Designing a nanobody against a Pseudomonas DUF1652 protein

A lysine, with its long hydrocarbon stem and positively charged tip, stands on a strand of the target near leucines, threonines and aspartates. The target is a DUF1652 domain-containing protein from an unclassified Pseudomonas, and the binder facing this surface is a nanobody of 119 residues. All structures and outcomes here are computed rather than measured, so experiments might tell a different story.

Target sequence: MFLSALELRNIIESSFLPKRCQCSLSPDLKMTVKVFAEDGTDTLDLLRTDIDAQHLNSCREIHELIAGLRSDLYHHHGENEHHEVLGKAL

Starting nanobody: QVQLQESGGGLVQAGGSLRLSCAASGITLSNQVLAWYRQTPGKQRERIAIIFQGGRTRYVDSVKGRFTISRDDAKNTMYLQMNSLIPEDTAVYYCNLFVVTADYDEQFWGRGTQVTVSS

Structure prediction before any mutation:
């Protein structure tokens, strides 16, 4: 991997502030991203699992992942796109 | 012991409808994120629908407008209403429960129910 697991988690989690975000990485390099609602509960606004962290080998790839996650987070308002797995299989 | 049990699968003609159910025991669904996956032979499982704790839903494009995920927390059951079925929807369908925790991932899976759409 391009970054350590800790560095990758910190970058992803901080990119969603002020929303709380938890990023976990399994030993087989599968990553889960949880973005929580800003209502003080454990309600999720986004859940993406089975992200292949093995292919995050550059700043560009990490930024593209973050952009995709943000797109998924915001596309549910007023649009009829419910696709966490469209073309991303994860 | 947590168990998820799918039901409602079967053989249906193209254009038809099915309603899948997923009943849970050993865990309360009301605080969890729930999803339906499907898998065809030789492919990875694909999440096709997800419902969050607040009832908000998301779908993949291939099922959008045709499938509806829902939850009945009083019955501890999740549903998938599948309308306008096409042969490409033929797969094993799995219910999935994602335990929302602060520290690590925990998921539970049903055994799957076969859906077969004939032309």
């Amino acid at each position: 991997m391009f970054l350590s697991a800790l560095e990758l988690r910190n970058i992803i989690e901080s990119s969603f502030l002020p929303k709380r975000c938890q990023c976990s990485l399994s030993p087989d390099l599968k990553m889960t991203v949880k973005v929580f609602a800003e209502d003080g509960t454990d309600t999720l606004d986004l859940l993406r699992t089975d992200i292949d962290a093995q292919h995050l080998n550059s700043c560009r790839e990490i930024h593209e992942l973050i952009a995709g996650l943000r797109s998924d987070l915001y596309h549910h308002h007023g649009e009829n796109e419910h696709h966490e797995v469209l073309g991303k299989a994860l | 012991q947590v168990q998820l049990q799918e039901s409602g699968g079967g053989l249906v003609q193209a254009g038809g409808s099915l309603r899948l159910s997923c009943a849970a025991s050993g865990i309360t669904l009301s605080n969890q994120v729930l999803a339906w996956y499907r898998q065809t032979p030789g492919k990875q499982r694909e999440r096709i629908a997800i419902i969050f704790q607040g009832g908000r839903t998301r779908y993949v494009d291939s099922v959008k407008g045709r499938f509806t995920i829902s939850r009945d927390d009083a019955k501890n059951t999740m549903y998938l209403q599948m309308n306008s079925l096409i042969p490409e929807d033929t797969a094993v369908y799995y219910c999935n429960l994602f335990v929302v925790t602060a520290d690590y991932d925990e998921q539970f899976w049903g055994r799957g129910t076969q859906v077969t759409v004939s032309s």

Numbering runs sequentially along each chain, without an antibody scheme. At the start, the binder's CDR2 loop lies along target residues Asp42 to Leu47, while CDR3 reaches the lysine, Lys34, and its neighbours. Each step makes one or more substitutions in the best binder so far, called the reference, and only an improvement replaces it.

Step 1. Is any binding benefit predicted from Arg58→Asn? Result: No benefit, no harm. In CDR2, Arg58 hydrogen-bonds to target His76 and rests against target Glu84. The shorter, neutral asparagine simply leans on His76 in a shifted pose, which suggests that the arginine's reach and charge are dispensable here.

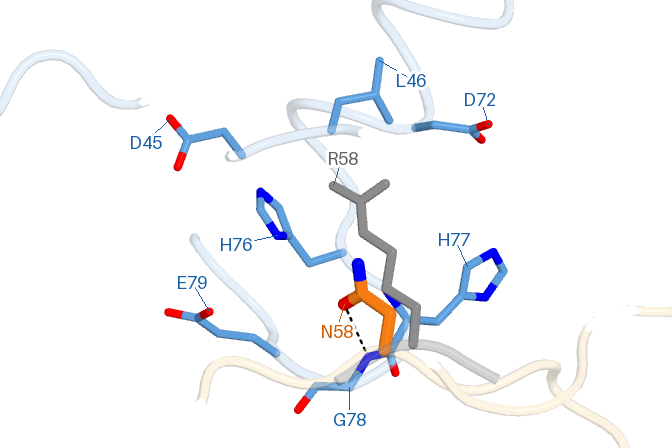
Arg58→Asn, with the old side chain in gray, the new one in orange and target residues, including Asp72, His76 and Glu79, in blue. Throughout, dashed lines are the polar contacts of just the one model drawn; a bond that most other predictions lack is treated as absent in the text.

Step 2. Does Phe52→Glu hurt predicted binding? Result: Yes, severely. The ring of Phe52, in CDR2, lies across target Leu44, Asp45 and Leu46. The variant cannot be placed reliably, so its contacts are unknown, but trading a broad nonpolar face for a negative charge beside Asp45 is a plausible cause.

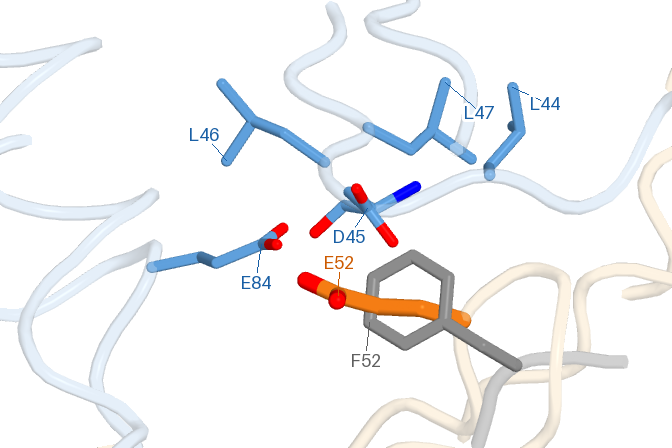
Phe52→Glu laid onto the reference pose, beside target Leu44, Asp45 and Leu46.

Step 3. Is Gln107→Glu likely to make the binder stickier toward the target? Result: No, likely unchanged. Gln107 in CDR3 only grazes target Thr49, and glutamate finds no lasting partner. As the pose shifts, binder Asp105 meets target Lys34, while binder Val33 leaves target Leu47 and binder Arg56 loses its hydrogen bonds to the target backbone, all with little net effect.

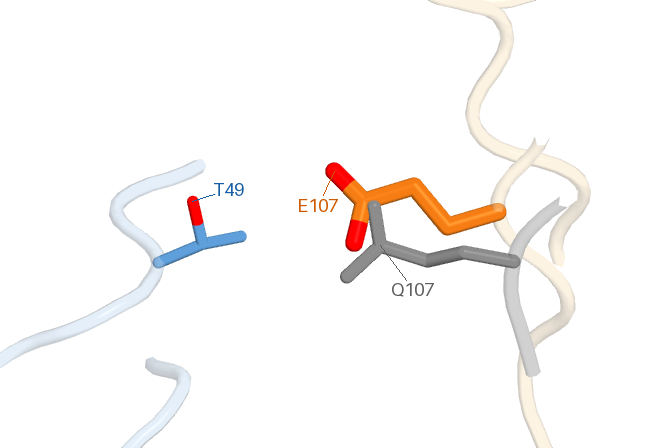
Gln107→Glu beside target Thr49.

Step 4. True or false: compared with the reference, Phe52→Trp + Tyr59→Ser changes predicted binding very little. Result: False; it deteriorates sharply. In the reference CDR2, Phe52 covers target Leu44 to Leu46, and Tyr59 touches target His82 and pairs with its backbone. No dependable pose emerges for the variant. Tryptophan may be too bulky or serine too small, and this step cannot separate the two.

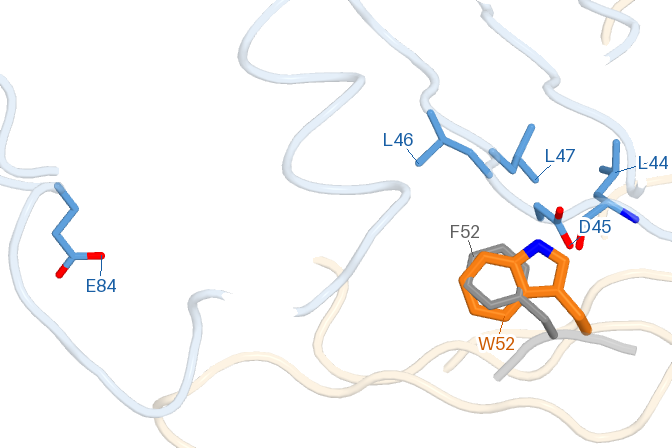
Phe52→Trp with target Leu44, Asp45, Leu46 and Leu47.

Step 5. Is the Asp105→Ile variant predicted to bind better than the reference, worse, or the same? Result: Far worse. Asp105 in CDR3 hydrogen-bonds to target Ser24 and Thr32. Isoleucine's side chain can make no such bonds, and the variant has no trustworthy placement, suggesting that this polar patch suits a hydrocarbon poorly.

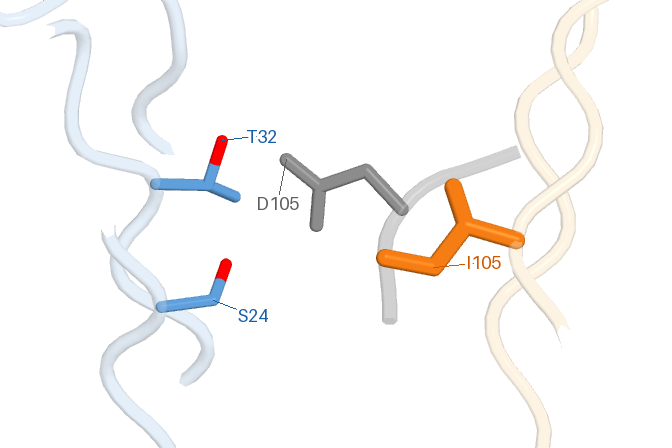
Asp105→Ile superimposed on the reference pose, near target Ser24 and Thr32.

Step 6. Is Asp103→Glu expected to increase affinity for the target? Result: No; no change is expected. Asp103 in CDR3 just brushes target Gln22, and the longer glutamate keeps the charge without a steady contact. The shifted pose drops hydrogen bonds from binder Arg58, Thr101 and Ala102 to target His76, Lys34 and Gln22, respectively, so these bonds seem to contribute little.

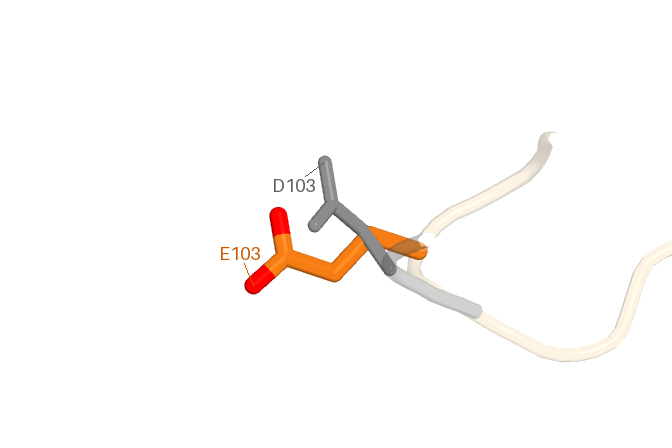
Asp103→Glu, with no target residue close enough to draw.

Step 7. Does Ile50→Met + Arg56→Gln bring any predicted binding benefit? Result: None; the pair is a liability. In CDR2, Ile50 sits against target Leu47, which methionine hardly touches. Binder Arg56 forms a salt bridge with target Asp45 and hydrogen-bonds to the backbone of Leu44 and Asp45, whereas glutamine retains only the contact with target His76. Either loss could explain the decline, which comes despite a new hydrogen bond from binder Arg47 to target Thr49.

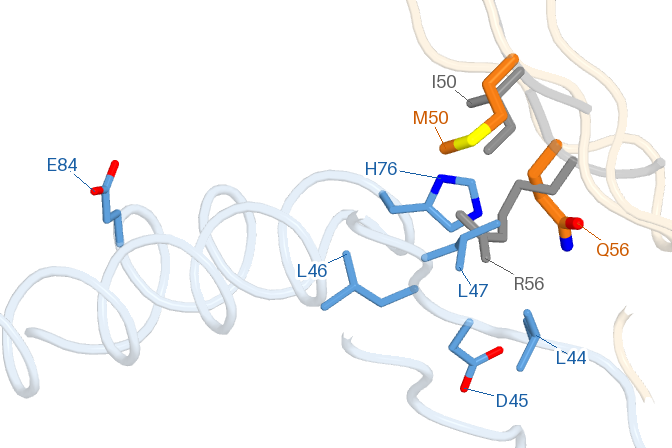
Ile50→Met + Arg56→Gln with target Leu44, Asp45, Leu47 and His76.

Step 8. Does Phe98→Gln + Ala102→Val hurt the modelled binding? Result: Yes, by a large margin. In CDR3, Phe98 spans target Thr32, Lys34, Leu47 and Thr49, and the backbone of binder Ala102 bonds to target Gln22. The variant finds no convincing pose. Losing the ring's broad packing is a reasonable explanation, though the branched valine might also disturb the loop.

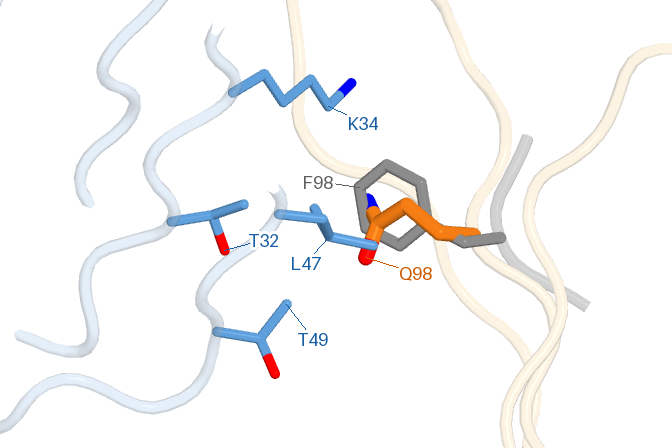
Phe98→Gln among target Thr32, Lys34, Leu47 and Thr49.

Step 9. Is Gly54→Leu likely to make the binder stickier? Result: No, likely about the same. Gly54 in CDR2 scarcely reaches target Thr43, whereas leucine settles against it. Meanwhile the CDR3 backbone rearranges its hydrogen bonds to target Lys34 and releases target Gln22. There appears to be room for a side chain at position 54, but this nonpolar one earns nothing overall.

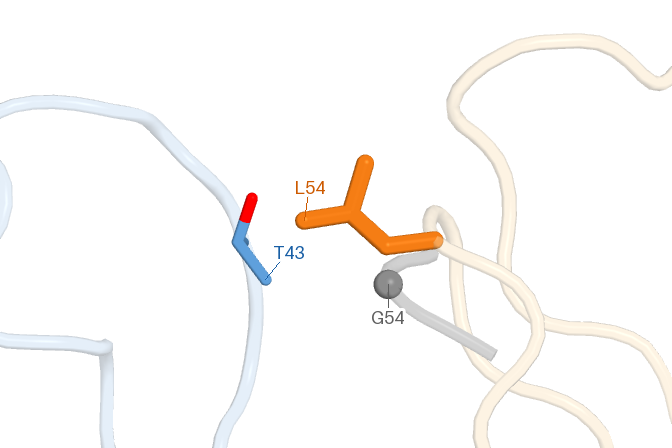
Gly54→Leu beside target Thr43.

Step 10. True or false: Thr101→Gly makes very little difference to predicted binding. Result: False; it improves. The backbone of Thr101 in CDR3 hydrogen-bonds to target Lys34, while glycine has no stable contact. In the shifted pose, binder Val100 gains packing with target Asp42 and binder Asp105 with Lys34, although binder Val33 and Arg56 give up some contacts. Glycine's flexibility may let its neighbours settle more comfortably. This substitution is carried forward in the new reference.

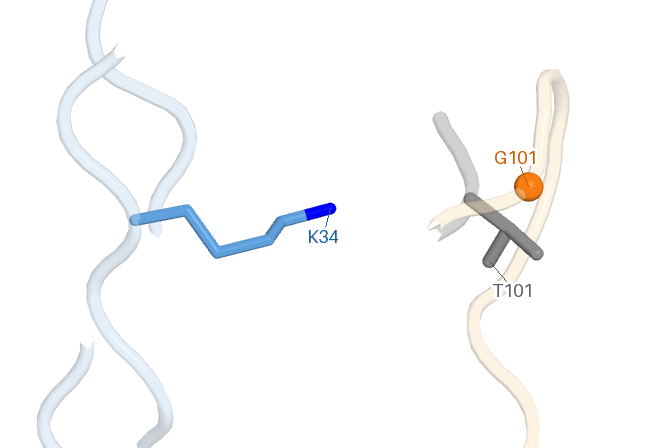
Thr101→Gly beside target Lys34.

Step 11. Is the Val100→Glu variant better, worse or the same in predicted binding? Result: Much worse. Val100 in CDR3 nestles among target Phe36, Asp42 and Leu44. Glutamate leaves that patch to form a salt bridge with target Lys34, and binder Asp105 stops packing against the lysine. A new salt bridge apparently cannot repay the lost packing, and the two acids may compete for one partner.

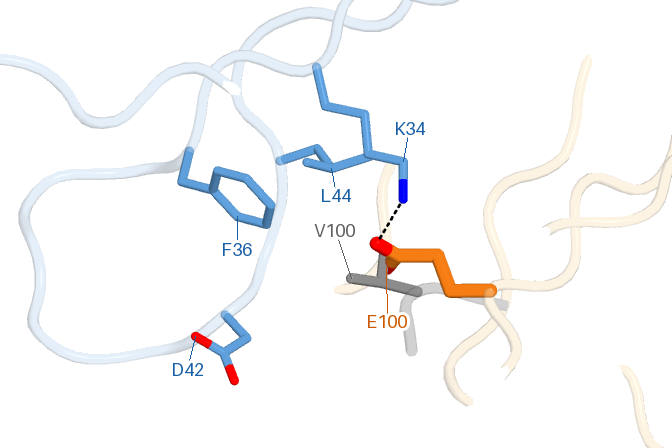
Val100→Glu with target Lys34, Phe36, Asp42 and Leu44.

Step 12. Is Asp105→Tyr expected to raise affinity? Result: No; a large decrease is expected. In the present reference, binder Asp105 lies against target Lys34 and forms a salt bridge with it. The tyrosine variant cannot be positioned with confidence. Its ring removes the negative charge and adds considerable bulk, and either could be responsible.

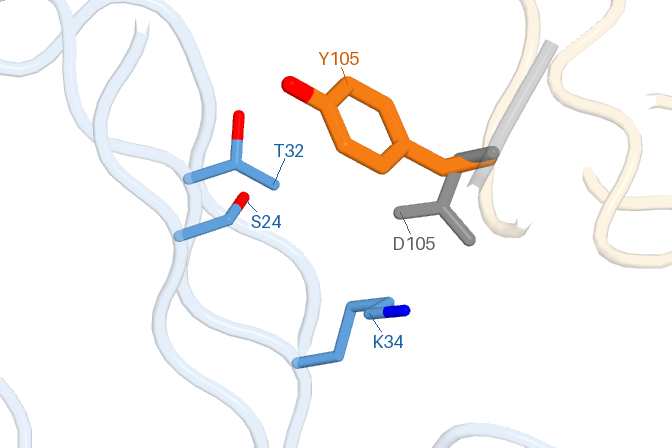
Asp105→Tyr laid onto the reference pose, near target Ser24, Thr32 and Lys34.

Step 13. Is there any predicted binding benefit from Arg58→Gln + Phe98→Trp? Result: None; together they are a serious liability. Binder Arg58 now forms salt bridges with target Asp72 and Glu79, which glutamine exchanges for contact with target His76. At binder position 98, tryptophan keeps target Thr32, Leu47 and Thr49 but loses Lys34. The larger ring may fit less well, although this step alone cannot apportion the blame.

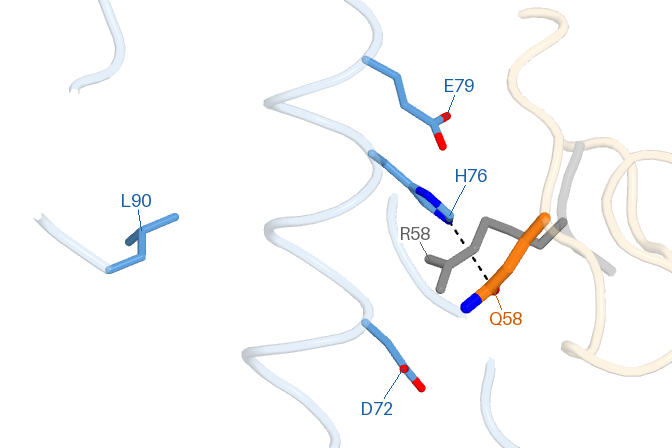
Arg58→Gln with target Asp72, His76 and Glu79.

Step 14. Does Ile50→Gln + Arg58→Val hurt computed binding? Result: Yes, it does. Binder Gln50 replaces nonpolar packing against target Leu47 with a hydrogen bond to its backbone. Binder Val58 touches target His76 but cannot form the salt bridges to Asp72 and Glu79. The shifted pose also brings binder Arg47 near target Arg48, so repulsion between like charges may add to the cost of either substitution.

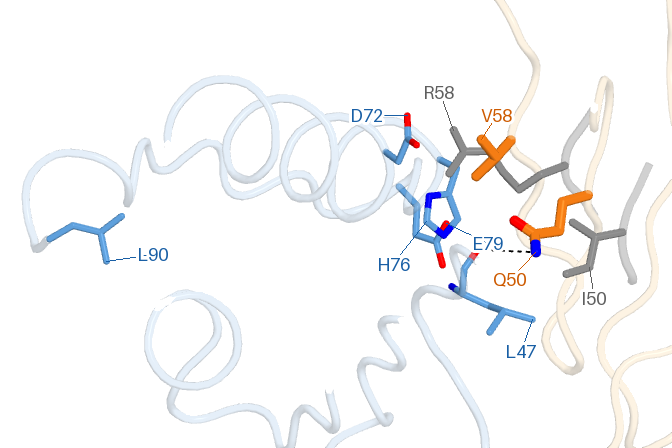
Ile50→Gln + Arg58→Val with target Leu47, Asp72, His76 and Glu79.

Step 15. Is Gly54→Asn + Arg58→Gln likely to make the binder stickier? Result: Yes, likely stickier. Binder Asn54 rests against target Thr43, which glycine only skims, and binder Gln58 meets target His76 in place of the salt bridges to Asp72 and Glu79. Neither substitution is tested alone, so the credit belongs to the pair. Still, those salt bridges look expendable, which points suspicion in step 13 toward the tryptophan. Both substitutions join Gly101 in the reference.

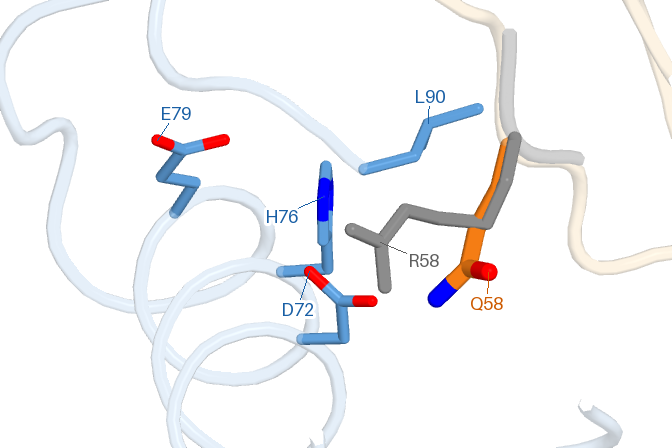
Arg58→Gln beside target Asp72, His76, Glu79 and Leu90.

Step 16. True or false: Tyr59→Arg + Phe98→Tyr changes predicted binding very little. Result: True. Binder Tyr59 has no persistent contact in this reference, and arginine only grazes target His76. Binder Tyr98 stays against target Leu47 and Thr49 while losing Thr32 and Lys34. A ring of similar size seems acceptable, at least in this pairing, so losing contact with Lys34 is unlikely to explain step 13 by itself.

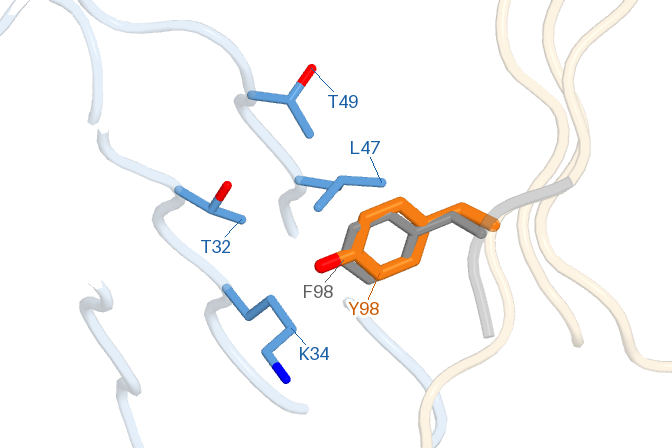
Phe98→Tyr among target Thr32, Lys34, Leu47 and Thr49.

Step 17. Is Phe98→Gln alone predicted to make binding better, worse or the same? Result: Far worse. Glutamine keeps only target Leu47, giving up Thr32, Lys34 and Thr49. The pose shifts, and binder Asp105 loses its salt bridge to Lys34. This isolates one substitution from step 8 and suggests that the ring both covers the target's strands and helps position CDR3.

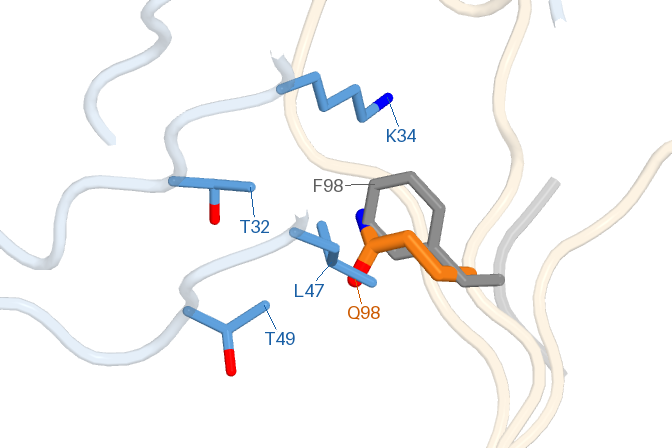
Phe98→Gln with target Thr32, Lys34, Leu47 and Thr49.

Step 18. Is Ala102→Glu expected to increase affinity? Result: No; essentially no change is expected. Neither alanine nor glutamate holds a contact with the target from this CDR3 position. Unlike the same charge at binder position 100, this one displaces no packing, which probably explains why it is tolerated.

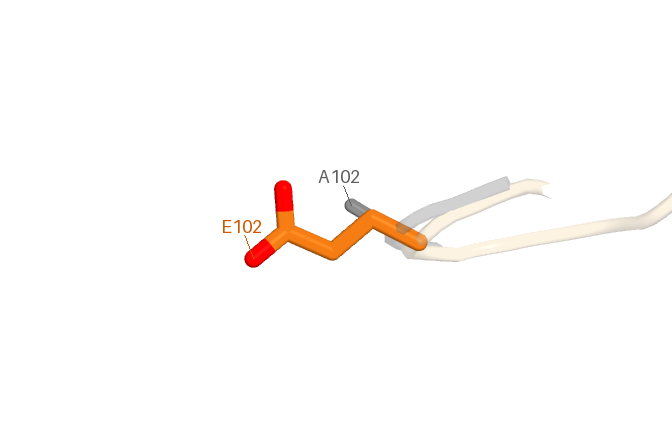
Ala102→Glu, with no target residue near enough to show.

Step 19. Does Asp105→Thr offer any predicted binding benefit? Result: None; it is a major liability. Binder Thr105 hydrogen-bonds to target Lys34, but the aspartate's salt bridge and packing are gone, and new hydrogen bonds from binder Arg56 and Ala102 do not compensate. Since isoleucine and tyrosine also fare badly, the simplest inference is that the negative charge matters.

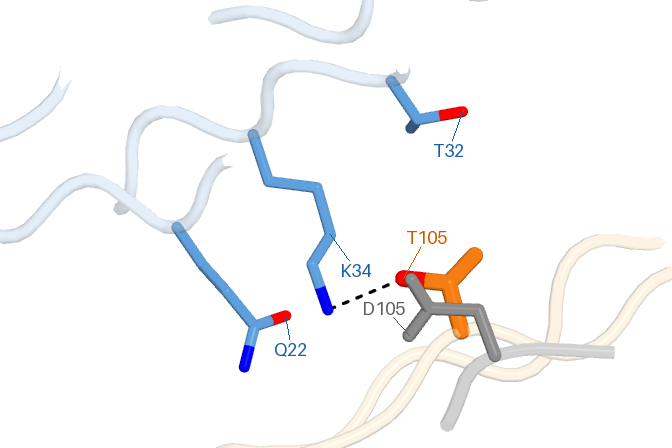
Asp105→Thr with target Gln22, Thr32 and Lys34.

The best design overall is the reference from step 15, carrying Gly54→Asn + Arg58→Gln + Thr101→Gly. Its predicted binding is far better than that of the start, though confidence in its modelled interface is only moderate.

Final nanobody: QVQLQESGGGLVQAGGSLRLSCAASGITLSNQVLAWYRQTPGKQRERIAIIFQNGRTQYVDSVKGRFTISRDDAKNTMYLQMNSLIPEDTAVYYCNLFVVGADYDEQFWGRGTQVTVSS

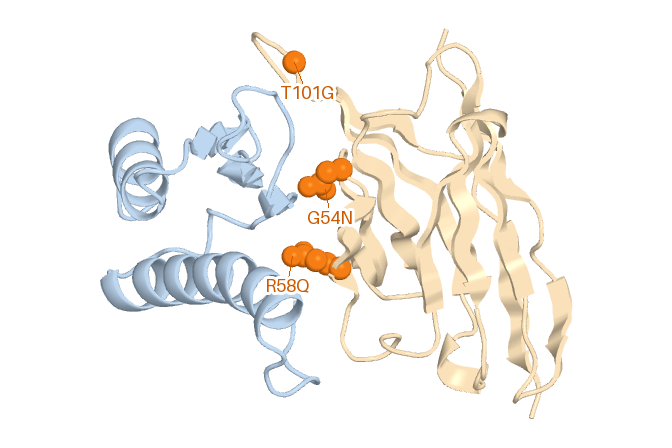
The whole final complex, with the target in pale blue, the binder in pale orange and the side chains that differ from the start as orange spheres.

What does this target want from a binder? In CDR3, the predictions favor a phenylalanine-sized ring at position 98 over target Leu47 and Thr49, a compact nonpolar residue at 100 against target Phe36 and Leu44, and aspartate at 105 facing target Lys34. Glycine at 101 helps, perhaps by letting the loop adjust. In CDR2, they favor phenylalanine at 52 across target Leu44 to Leu46. On the evidence of paired substitutions, they also favor keeping binder Ile50 on target Leu47 and binder Arg56 by target Asp45, with neutral amides at 54 and 58 against target Thr43 and His76.

The predictions argue against glutamate at binder positions 52 and 100, glutamine at 98 and uncharged replacements at 105, and less certainly against tryptophan at 52 or 98. Peripheral positions 102, 103 and 107 accept glutamate without gain. Above all, they discourage giving up well-fitted nonpolar packing, even when a new hydrogen bond or salt bridge appears in its place.